# Side-chain swaps in a nanobody against an Aeromonas HipA-like kinase

How do you grip a surface that is both oily and charged? This site on the HipA-like kinase domain-containing protein from Aeromonas mixes hydrophobic and acidic side chains, mostly along helices. A binder has to cover the former without leaving the latter cut off from water or a polar partner.

The target: MQDIQPKLLTVEPVPYHVTRIIEVMREGSTGARLCECHDGQLYVVKTLDEVTPRQLIAEWVCSHLAQAFGLMTPECRLVEGIPELMKLQGGHSFWDDDTVGFASRFHGNTMAVNMAMARATPSQLKTDILVFDVWIKNGDRTLSDLGGNVNLLFDTASAPPFVVFDHNLALLPEEEDIKIRSNHVFSGDNAGISLNDIATQDEYIERMVQAMSQLPQVIAAIPPHWREEANNQLGGGDIIDDVVMPLLGRFENHFWRWIEL

The starting nanobody: EVKLVESGGGLVQPGGSLRLSCAASGFNFGLYRMGWYRQTPGKQRDLVADILTELLINYGDSVKGRFTISRDNTKNTVYLQMNSLKPEDTAVYYCAAKAVISEEPDYWGQGTQVTVSS

A model of the two together, with the target as the first chain:
């Protein structure tokens, strides 16, 4: 009996309260913080002090899209209370005490995927992740024998055990689909199943349509100040209506052209 | 066999309302962009509205704010709620279905007449 079901989203719009900032994560580009929230659990937290409003929106939207698309992803939450805690620890924040951050559940029993694990990834899952990354225009899932930033975790508590995360560089309209494929960990000699079959393409389109149908609740929960600041930086229009939705909707407009080459 | 069956057309006074329905069968309804087009004699069919999901909706400029498209995938039906009708809205209204990867509608209904007249 096959029990593969579409993932129904659970969107919690009420922020969790951060009770303790434990450390700044060692990743050099972002400066995310490991935090404890009132539920006693650990989260990797990003705020407007570390990333742009657009990047927070990308994390929020793409984490939920990954789940709705059927990929394993860490639980995500909105969080608050970081500016106040930073002041108590002798730091400062450039944002109001009510500033909302993005939090991804931290699981200590995970490890980053290396090339041996990447090669051993089931073929269907390789293609699932590649198609998803091209769809959301995520160019940051790369790995070679020289290293890289794969943004993929191995977690034996998950089924499948490969967990996607760290989508703050997704949803960039200027990224080219062909370049995302070419640089992707699951391209070339490490590719998964073929996408040349129309039935396979239609199954992916169905997954995208179903994921998009669940997105209204995700968008409704975007903190207003993230969207307002992103709109200010855009210089007119709305980041969701004028950038994100047209980008995600392009699966209707010769989407599969990137396969040929 | 693919079928698109429109209903709900008729005669209405200016400022009135109508609701069109299109019952679909013979294809995977959830994967199709469903739409309404209209045609007056001697003119091309014009897009009125189409819908893939509630976040992916298009309206023709002349109907924005007056017409609302919706769909019910459990009933394989697409709807067009037409409010504040004007004599210029008089036309034959066609239901259309377009596969996501197609450039043009793949299937058309037979049409239903809408007449806005005092």
């Amino acid at each position: 009996m096959q029990d593969i079901q579409p993932k129904l989203l659970t969107v919690e719009p009420v922020p969790y309260h951060v009770t303790r900032i434990i450390e700044v994560m060692r990743e050099g580009s972002t400066g995310a913080r490991l935090c404890e929230c009132h539920d006693g659990q650990l989260y990797v937290v990003k705020t407007l002090d570390e990333v742009t409003p657009r990047q927070l929106i990308a994390e929020w939207v793409c984490s939920h899209l990954a789940q709705a698309f059927g990929l394993m992803t860490p639980e995500c939450r909105l969080v608050e209370g970081i500016p106040e805690l930073m002041k108590l620890q002798g730091g400062h924040s450039f944002w109001d005490d009510d500033t909302v951050g993005f939090a991804s559940r931290f699981h200590g029993n995970t490890m980053a995927v290396n090339m041996a694990m990447a090669r051993a990834t089931p073929s269907q899952l390789k293609t699932d992740i590649l198609v998803f990354d091209v769809w959301i225009k995520n160019g940051d899932r790369t790995l070679s024998d020289l290293g890289g930033n794969v943004n993929l975790l191995f977690d034996t508590a998950s089924a499948p055990p490969f967990v996607v995360f760290d989508h703050n560089l997704a949803l960039l309209p200027e990224e080219e689909d062909i370049k995302i494929r070419s640089n992707h960990v699951f391209s070339g000699d490490n590719a998964g199943i073929s996408l040349n079959d129309i039935a396979t393409q239609d199954e992916y389109i169905e997954r995208m349509v179903q994921a998009m149908s669940q997105l209204p609740q995700v968008i409704a929960a975007i903190p207003p100040h993230w969207r307002e600041e992103a709109n200010n930086q855009l210089g007119g229009g709305d980041i969701i209506d004028d950038v994100v939705m047209p980008l995600l909707g392009r699966f209707e407009n010769h989407f599969w052209r990137w396969i040929e080459l | 066999e693919v079928k698109l069956v429109e209903s709900g057309g008729g005669l209405v006074q200016p400022g009135g309302s109508l609701r069109l329905s299109c019952a679909a069968s013979g294809f995977n309804f959830g994967l199709y962009r469903m739409g309404w087009y209209r045609q007056t004699p001697g003119k091309q069919r014009d897009l009125v509205a189409d819908i893939l999901t509630e976040l992916l909706i298009n309206y023709g400029d002349s109907v924005k704010g007056r017409f609302t498209i919706s769909r019910d995938n459990t009933k394989n039906t697409v709807y067009l709620q037409m409010n504040s009708l004007k004599p210029e809205d008089t036309a034959v209204y066609y239901c259309a279905a377009k596969a996501v990867i197609s450039e043009e509608p793949d299937y058309w209904g037979q049409g239903t007449q809408v007449t806005v007249s005092s």

Nothing here has been assayed, so every structure and effect on binding is a model's prediction. Residues are numbered sequentially along each chain, without an antibody scheme.

At the outset, the nanobody's CDR2 loop lays L52, L55 and L56 on a largely hydrophobic patch. In CDR1, L31 meets target E206 and R33 forms a salt bridge with target E252, while V100 in CDR3 rests against target I205, F251 and E252. Each design is compared with the best so far, called the parent.

## L55M

What does a flexible methionine do in CDR2? L55M leaves predicted binding about the same. Leucine lies against target L215, P216, I219 and M245, while methionine keeps only P216 and M245. That smaller footprint seems sufficient, but the parent stays.

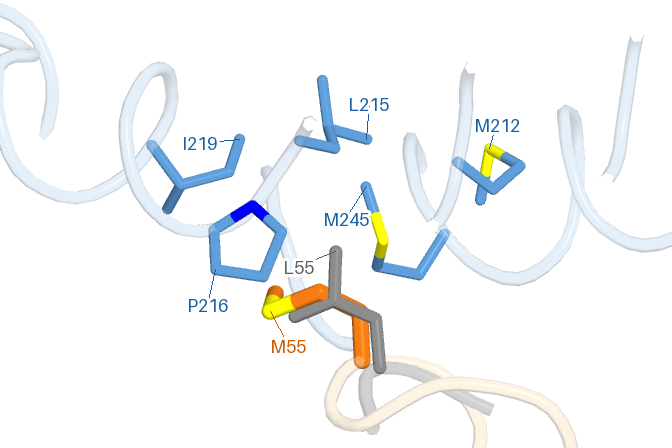
L55M beside target M212, L215, P216, I219 and M245, with the old side chain gray, the new one orange and target residues blue. Throughout, dashed lines are the polar contacts of just the one model drawn; the text counts only contacts that most of the models share.

## L52V and I101A

What if CDR2 and CDR3 are trimmed together? L52V with I101A is strongly disfavored by the calculation and is dropped. In the parent, L52 sits against target V209, F251 and E252, whereas I101 only grazes target D202 and W256. Lost packing at position 52 is a plausible cause, but the new complex cannot be modelled reliably, and the swaps cannot be separated.

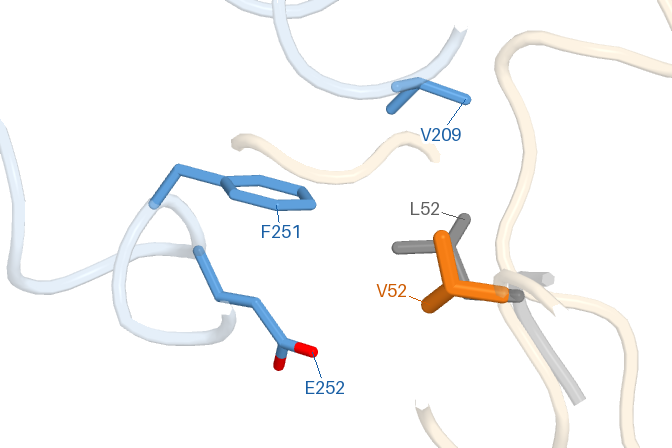
L52V with target V209, F251 and E252.

## K98N

How does a neutral amide fare in place of a CDR3 lysine? K98N is expected to be a much weaker binder, so lysine stays. K98 only brushes target E252, and the variant's placement is uncertain, so contacts do not explain the loss. The lysine may support the loop's shape or offer useful charge near an acidic surface.

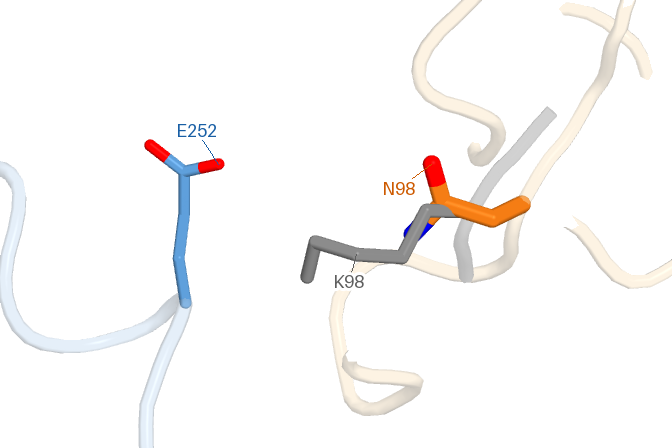
K98N with target E252.

## G30I

What happens when a CDR1 glycine acquires a side chain? G30I is predicted to strengthen binding and is carried forward. Glycine makes glancing contact with target V209, and isoleucine extends that light touch to Q210. The gain may reflect a little extra surface coverage or a less flexible loop.

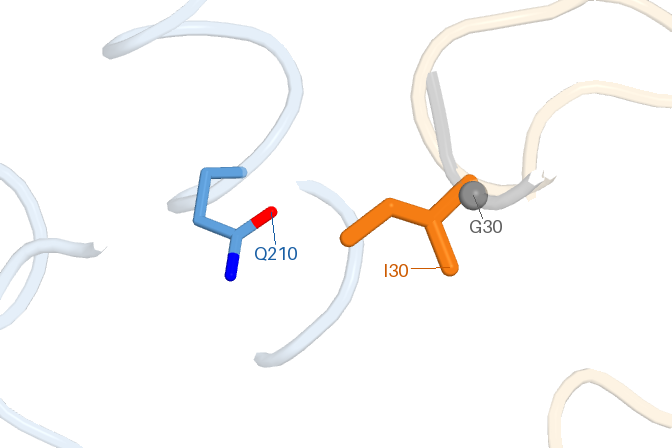
G30I near target Q210, with the old binder laid onto the new pose.

## N28K and A99K

What do added lysines in CDR1 and CDR3 do? With N28K and A99K the modelled interaction gets stronger, and both join the parent. Neither old residue has a steady partner. Now K28 forms a salt bridge with target E206, lies against M1 and hydrogen-bonds to the backbone of Q2, while K99 pairs with target D202.

The pose also shifts. Binder I30 settles against target E206 and V209, and L31 gains target D202, although L31 and V100 leave target V209 and I101 leaves target D202. Charge complementarity probably helps, but neither swap can take the credit alone.

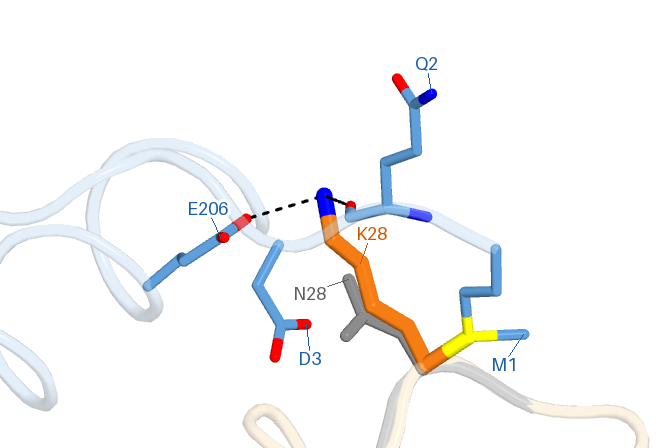
N28K with target M1, Q2, D3 and E206, the old binder superposed on the new pose.

## K28R and L31V

How about conservative changes in CDR1? K28R with L31V is inferior by the score, and neither is kept. Arginine preserves the salt bridge to target E206 but loses M1 and Q2. Valine keeps target E206 but gives up D202 and I205. Packing also lapses between binder I30 and target V209, and between binder E103 and target H254. Either swap could be responsible.

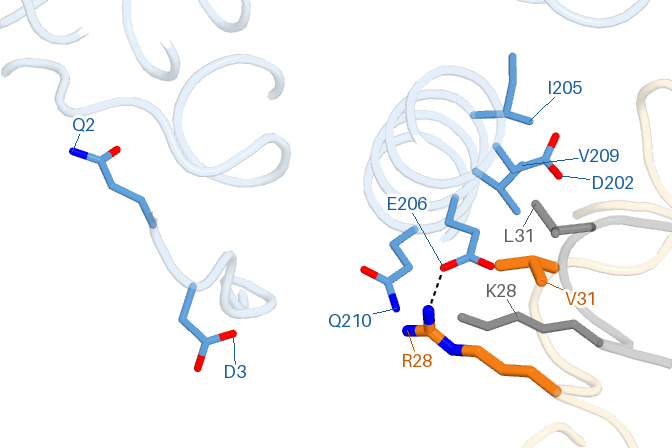
K28R and L31V among target Q2, D3, D202, I205, E206, V209 and Q210.

## G26D

Does an aspartate early in CDR1 matter? G26D is predicted to weaken binding, so glycine remains. Neither residue holds a target contact, yet binder I30 loses its packing against target E206 and V209, L31 trades target D202 for V209, and L56 gains target M245. Altered loop geometry or repulsion from the acidic site could be at work.

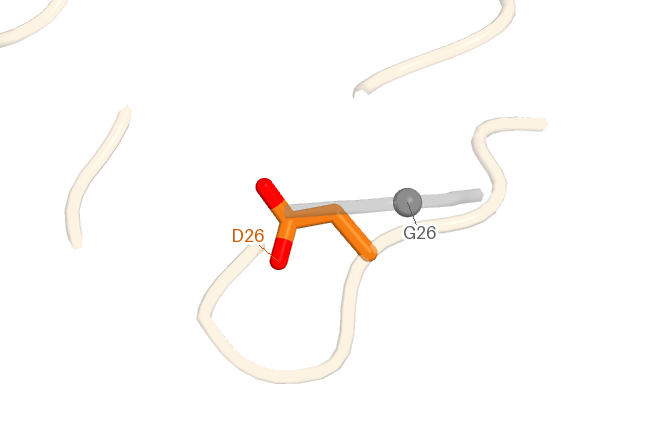
G26D, with the old binder laid onto the new pose and no target residue close enough to draw.

## F29Y

What does adding a hydroxyl to a CDR1 ring do? F29Y is favored by the calculation and enters the parent. Neither ring engages the target steadily, so the contacts leave this gain unexplained.

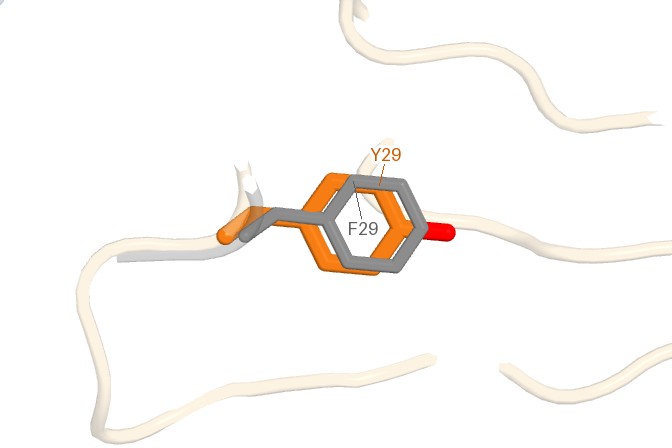
F29Y, with no target residue near enough to show.

## V100F

How does an aromatic ring suit CDR3? V100F makes the modelled interaction weaker and is set aside. Valine nestles against target I205, F251 and E252. Phenylalanine, though larger, loses F251, and binder T53 comes away from target S213. The space probably suits a compact side chain.

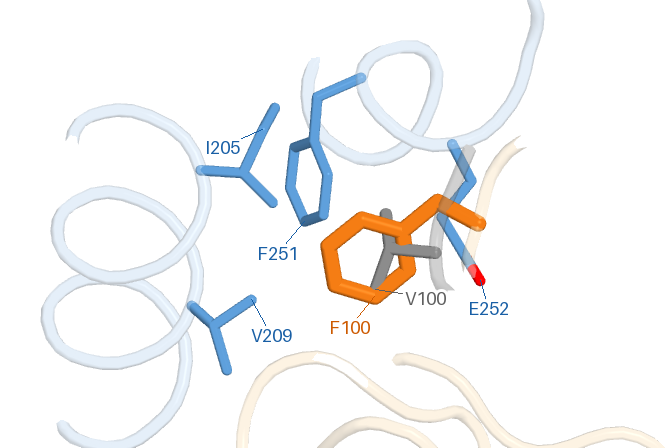
V100F with target I205, V209, F251 and E252.

## K99P and E103G

What if proline and glycine replace charged residues in CDR3? K99P with E103G is disfavored by the calculation, and the parent stands. Proline loses the salt bridge to target D202, while position 103 exchanges a faint contact with target H254 for one with N253. Binder K28 also loses its hydrogen bond to target Q2. The missing salt bridge is a reasonable suspect, though both swaps could reshape the loop.

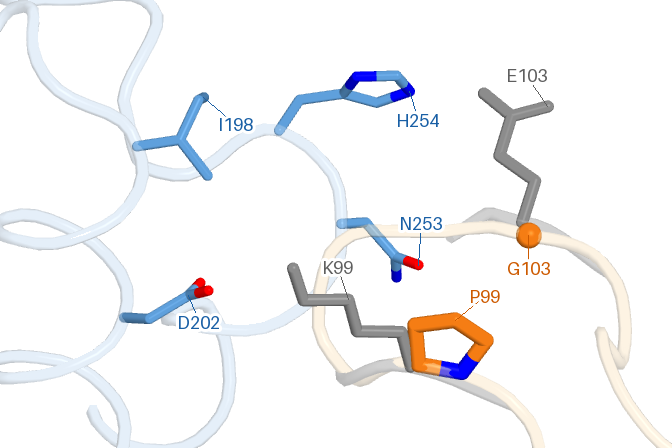
K99P and E103G with target I198, D202, N253 and H254.

## I30K

What comes of another lysine in CDR1? I30K is predicted to weaken binding sharply and is discarded. Isoleucine rests on target E206, V209 and Q210, but lysine only skims V209. Binder K28 loses its bond to target Q2, and L31 loses target D202 and I205. Even beside an acid, this position seems to need hydrophobic packing more than charge.

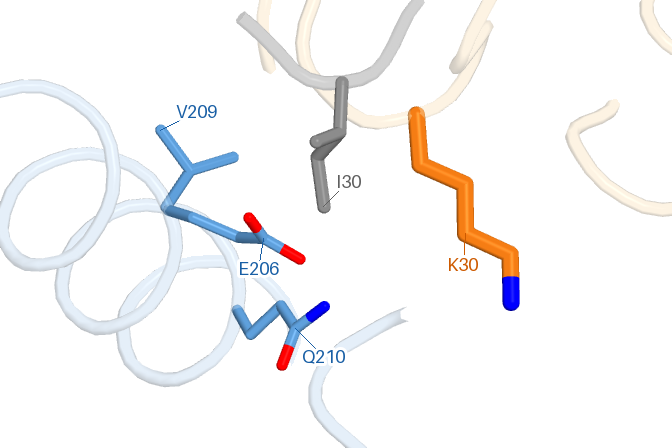
I30K with target E206, V209 and Q210.

## I101G

What if a CDR3 side chain is removed entirely? I101G is superior by the score and becomes the parent. Isoleucine scarcely reaches target F251, whereas glycine makes a backbone-to-backbone hydrogen bond with target E252. Glycine's small size and flexibility may let the main chain approach. This also hints that L52V drove the earlier paired loss, although alanine need not behave like glycine.

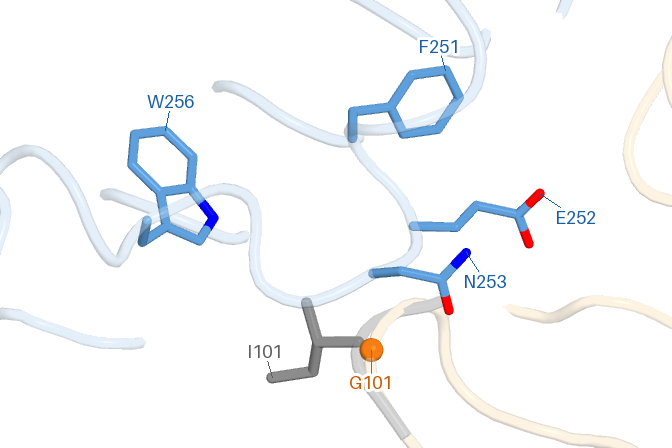
I101G with target F251, E252, N253 and W256.

## L56Y

How does tyrosine compare with leucine in CDR2? L56Y is about level by the score, so leucine stays. Tyrosine retains target M212 and F251, adds M245 and G249, and hydrogen-bonds to the backbone of both newcomers. Meanwhile, binder I30 loses target D3 and T53 loses target M212. Those losses, or the cost of stripping water from the hydroxyl, may cancel the gains.

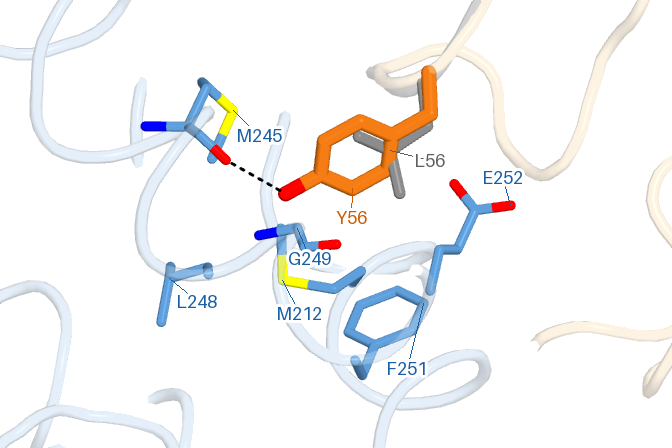
L56Y with target M212, M245, L248, G249, F251 and E252.

## T53K

What does a lysine do in CDR2? T53K is far inferior by the score, and threonine is retained. Threonine fits against target M212 and S213, while lysine lies against V209 and S213. Binder L55 loses target L215 and P216, although K28 gains target D3 and E103 gains target H254. A long, charged side chain probably disturbs the loop's fit on the hydrophobic patch.

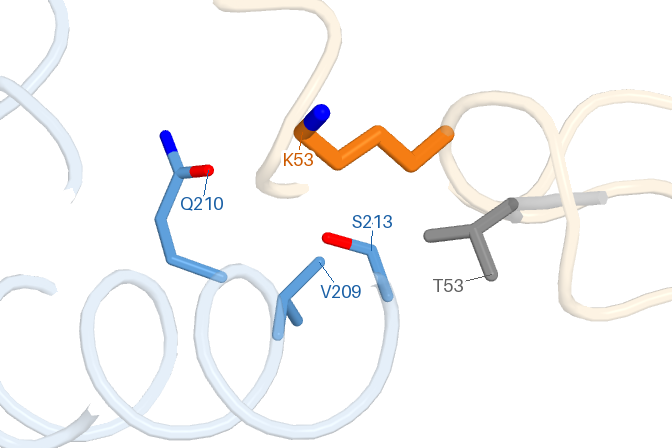
T53K with target V209, Q210 and S213, the old binder superposed on the new pose.

## E54D

Does the length of CDR2's acid matter? E54D leaves the modelled interaction essentially unchanged and is not adopted. Glutamate leans on target P216, while the shorter aspartate has no lasting contact, which suggests that this touch contributes little.

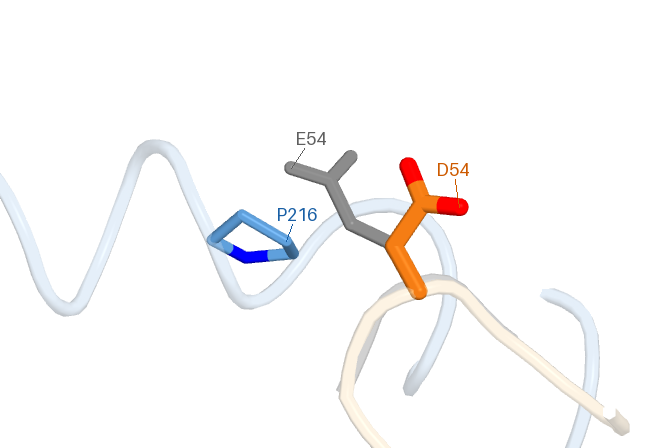
E54D with target P216.

## L31F

How does a CDR1 leucine take to becoming aromatic? L31F is expected to be a far weaker binder, so the parent holds. Both residues contact target D202, I205 and E206. However, binder K28 loses target M1 and Q2, and I30 loses target D3, while L56 gains target G249. The ring's bulk may push CDR1 away from the target's N-terminus.

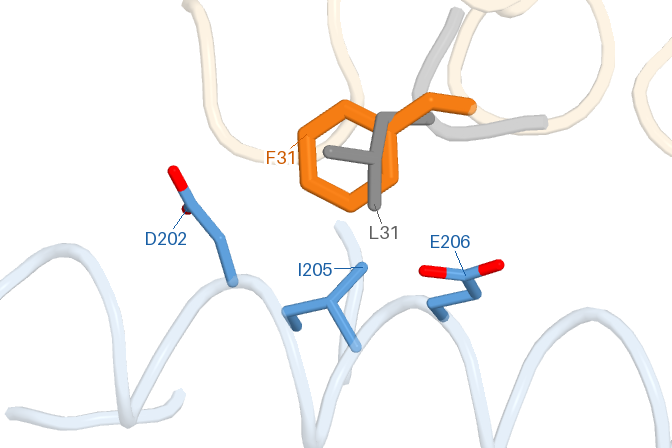
L31F with target D202, I205 and E206.

## L55V

What about a shorter branched residue in CDR2? L55V makes little difference to predicted binding, and leucine remains. Valine keeps target P216 and M245 and exchanges L215 and I219 for M212, which binder T53 loses. As with methionine, hydrophobic character seems to matter more here than exact shape.

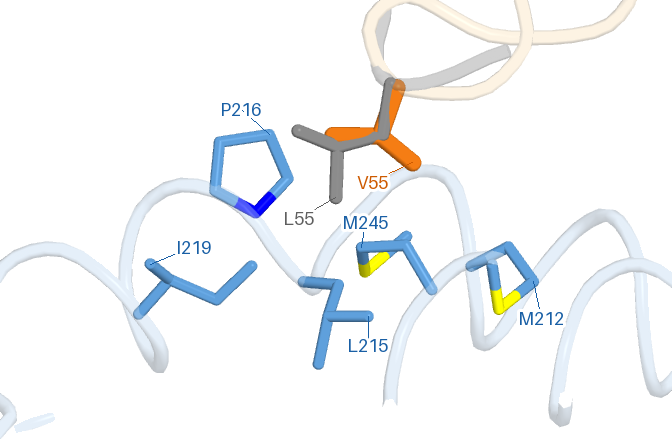
L55V with target M212, L215, P216, I219 and M245.

## What this target wants

The best design carries N28K, F29Y, G30I, A99K and I101G. It is expected to be a much stronger binder than the start, and its interface is modelled with confidence.

Its sequence: EVKLVESGGGLVQPGGSLRLSCAASGFKYILYRMGWYRQTPGKQRDLVADILTELLINYGDSVKGRFTISRDNTKNTVYLQMNSLKPEDTAVYYCAAKKVGSEEPDYWGQGTQVTVSS

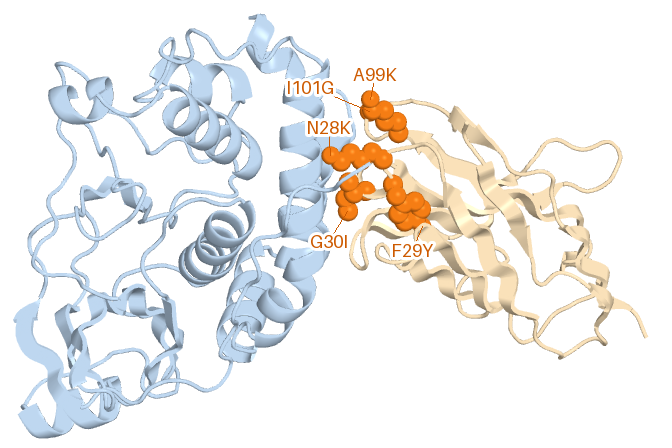
The final complex, with the target pale blue, the binder pale orange and side chains that differ from the start as orange spheres.

The predictions favor positive charge where it meets a specific acid: binder K28 with target E206, K99 with target D202, and R33 with target E252. They also favor keeping binder K98 and G26 and placing tyrosine at 29, for reasons that direct contacts do not reveal.

For packing, they favor aliphatic side chains. Binder I30 and L31 cover the target helix from D202 to V209, while L52 and V100 meet target F251. In CDR2, a small T53 accompanies hydrophobic L55 and L56, with latitude for methionine or valine at 55, tyrosine at 56 and aspartate at 54. Glycine suits binder position 101, where the backbone bonds to target E252.

The calculations argue against phenylalanine at binder positions 31 and 100, lysine at 30 and 53, and aspartate at 26. Each of these swaps costs contacts elsewhere in the modelled interface, so a side chain is best judged by how the rest of the binder sits around it.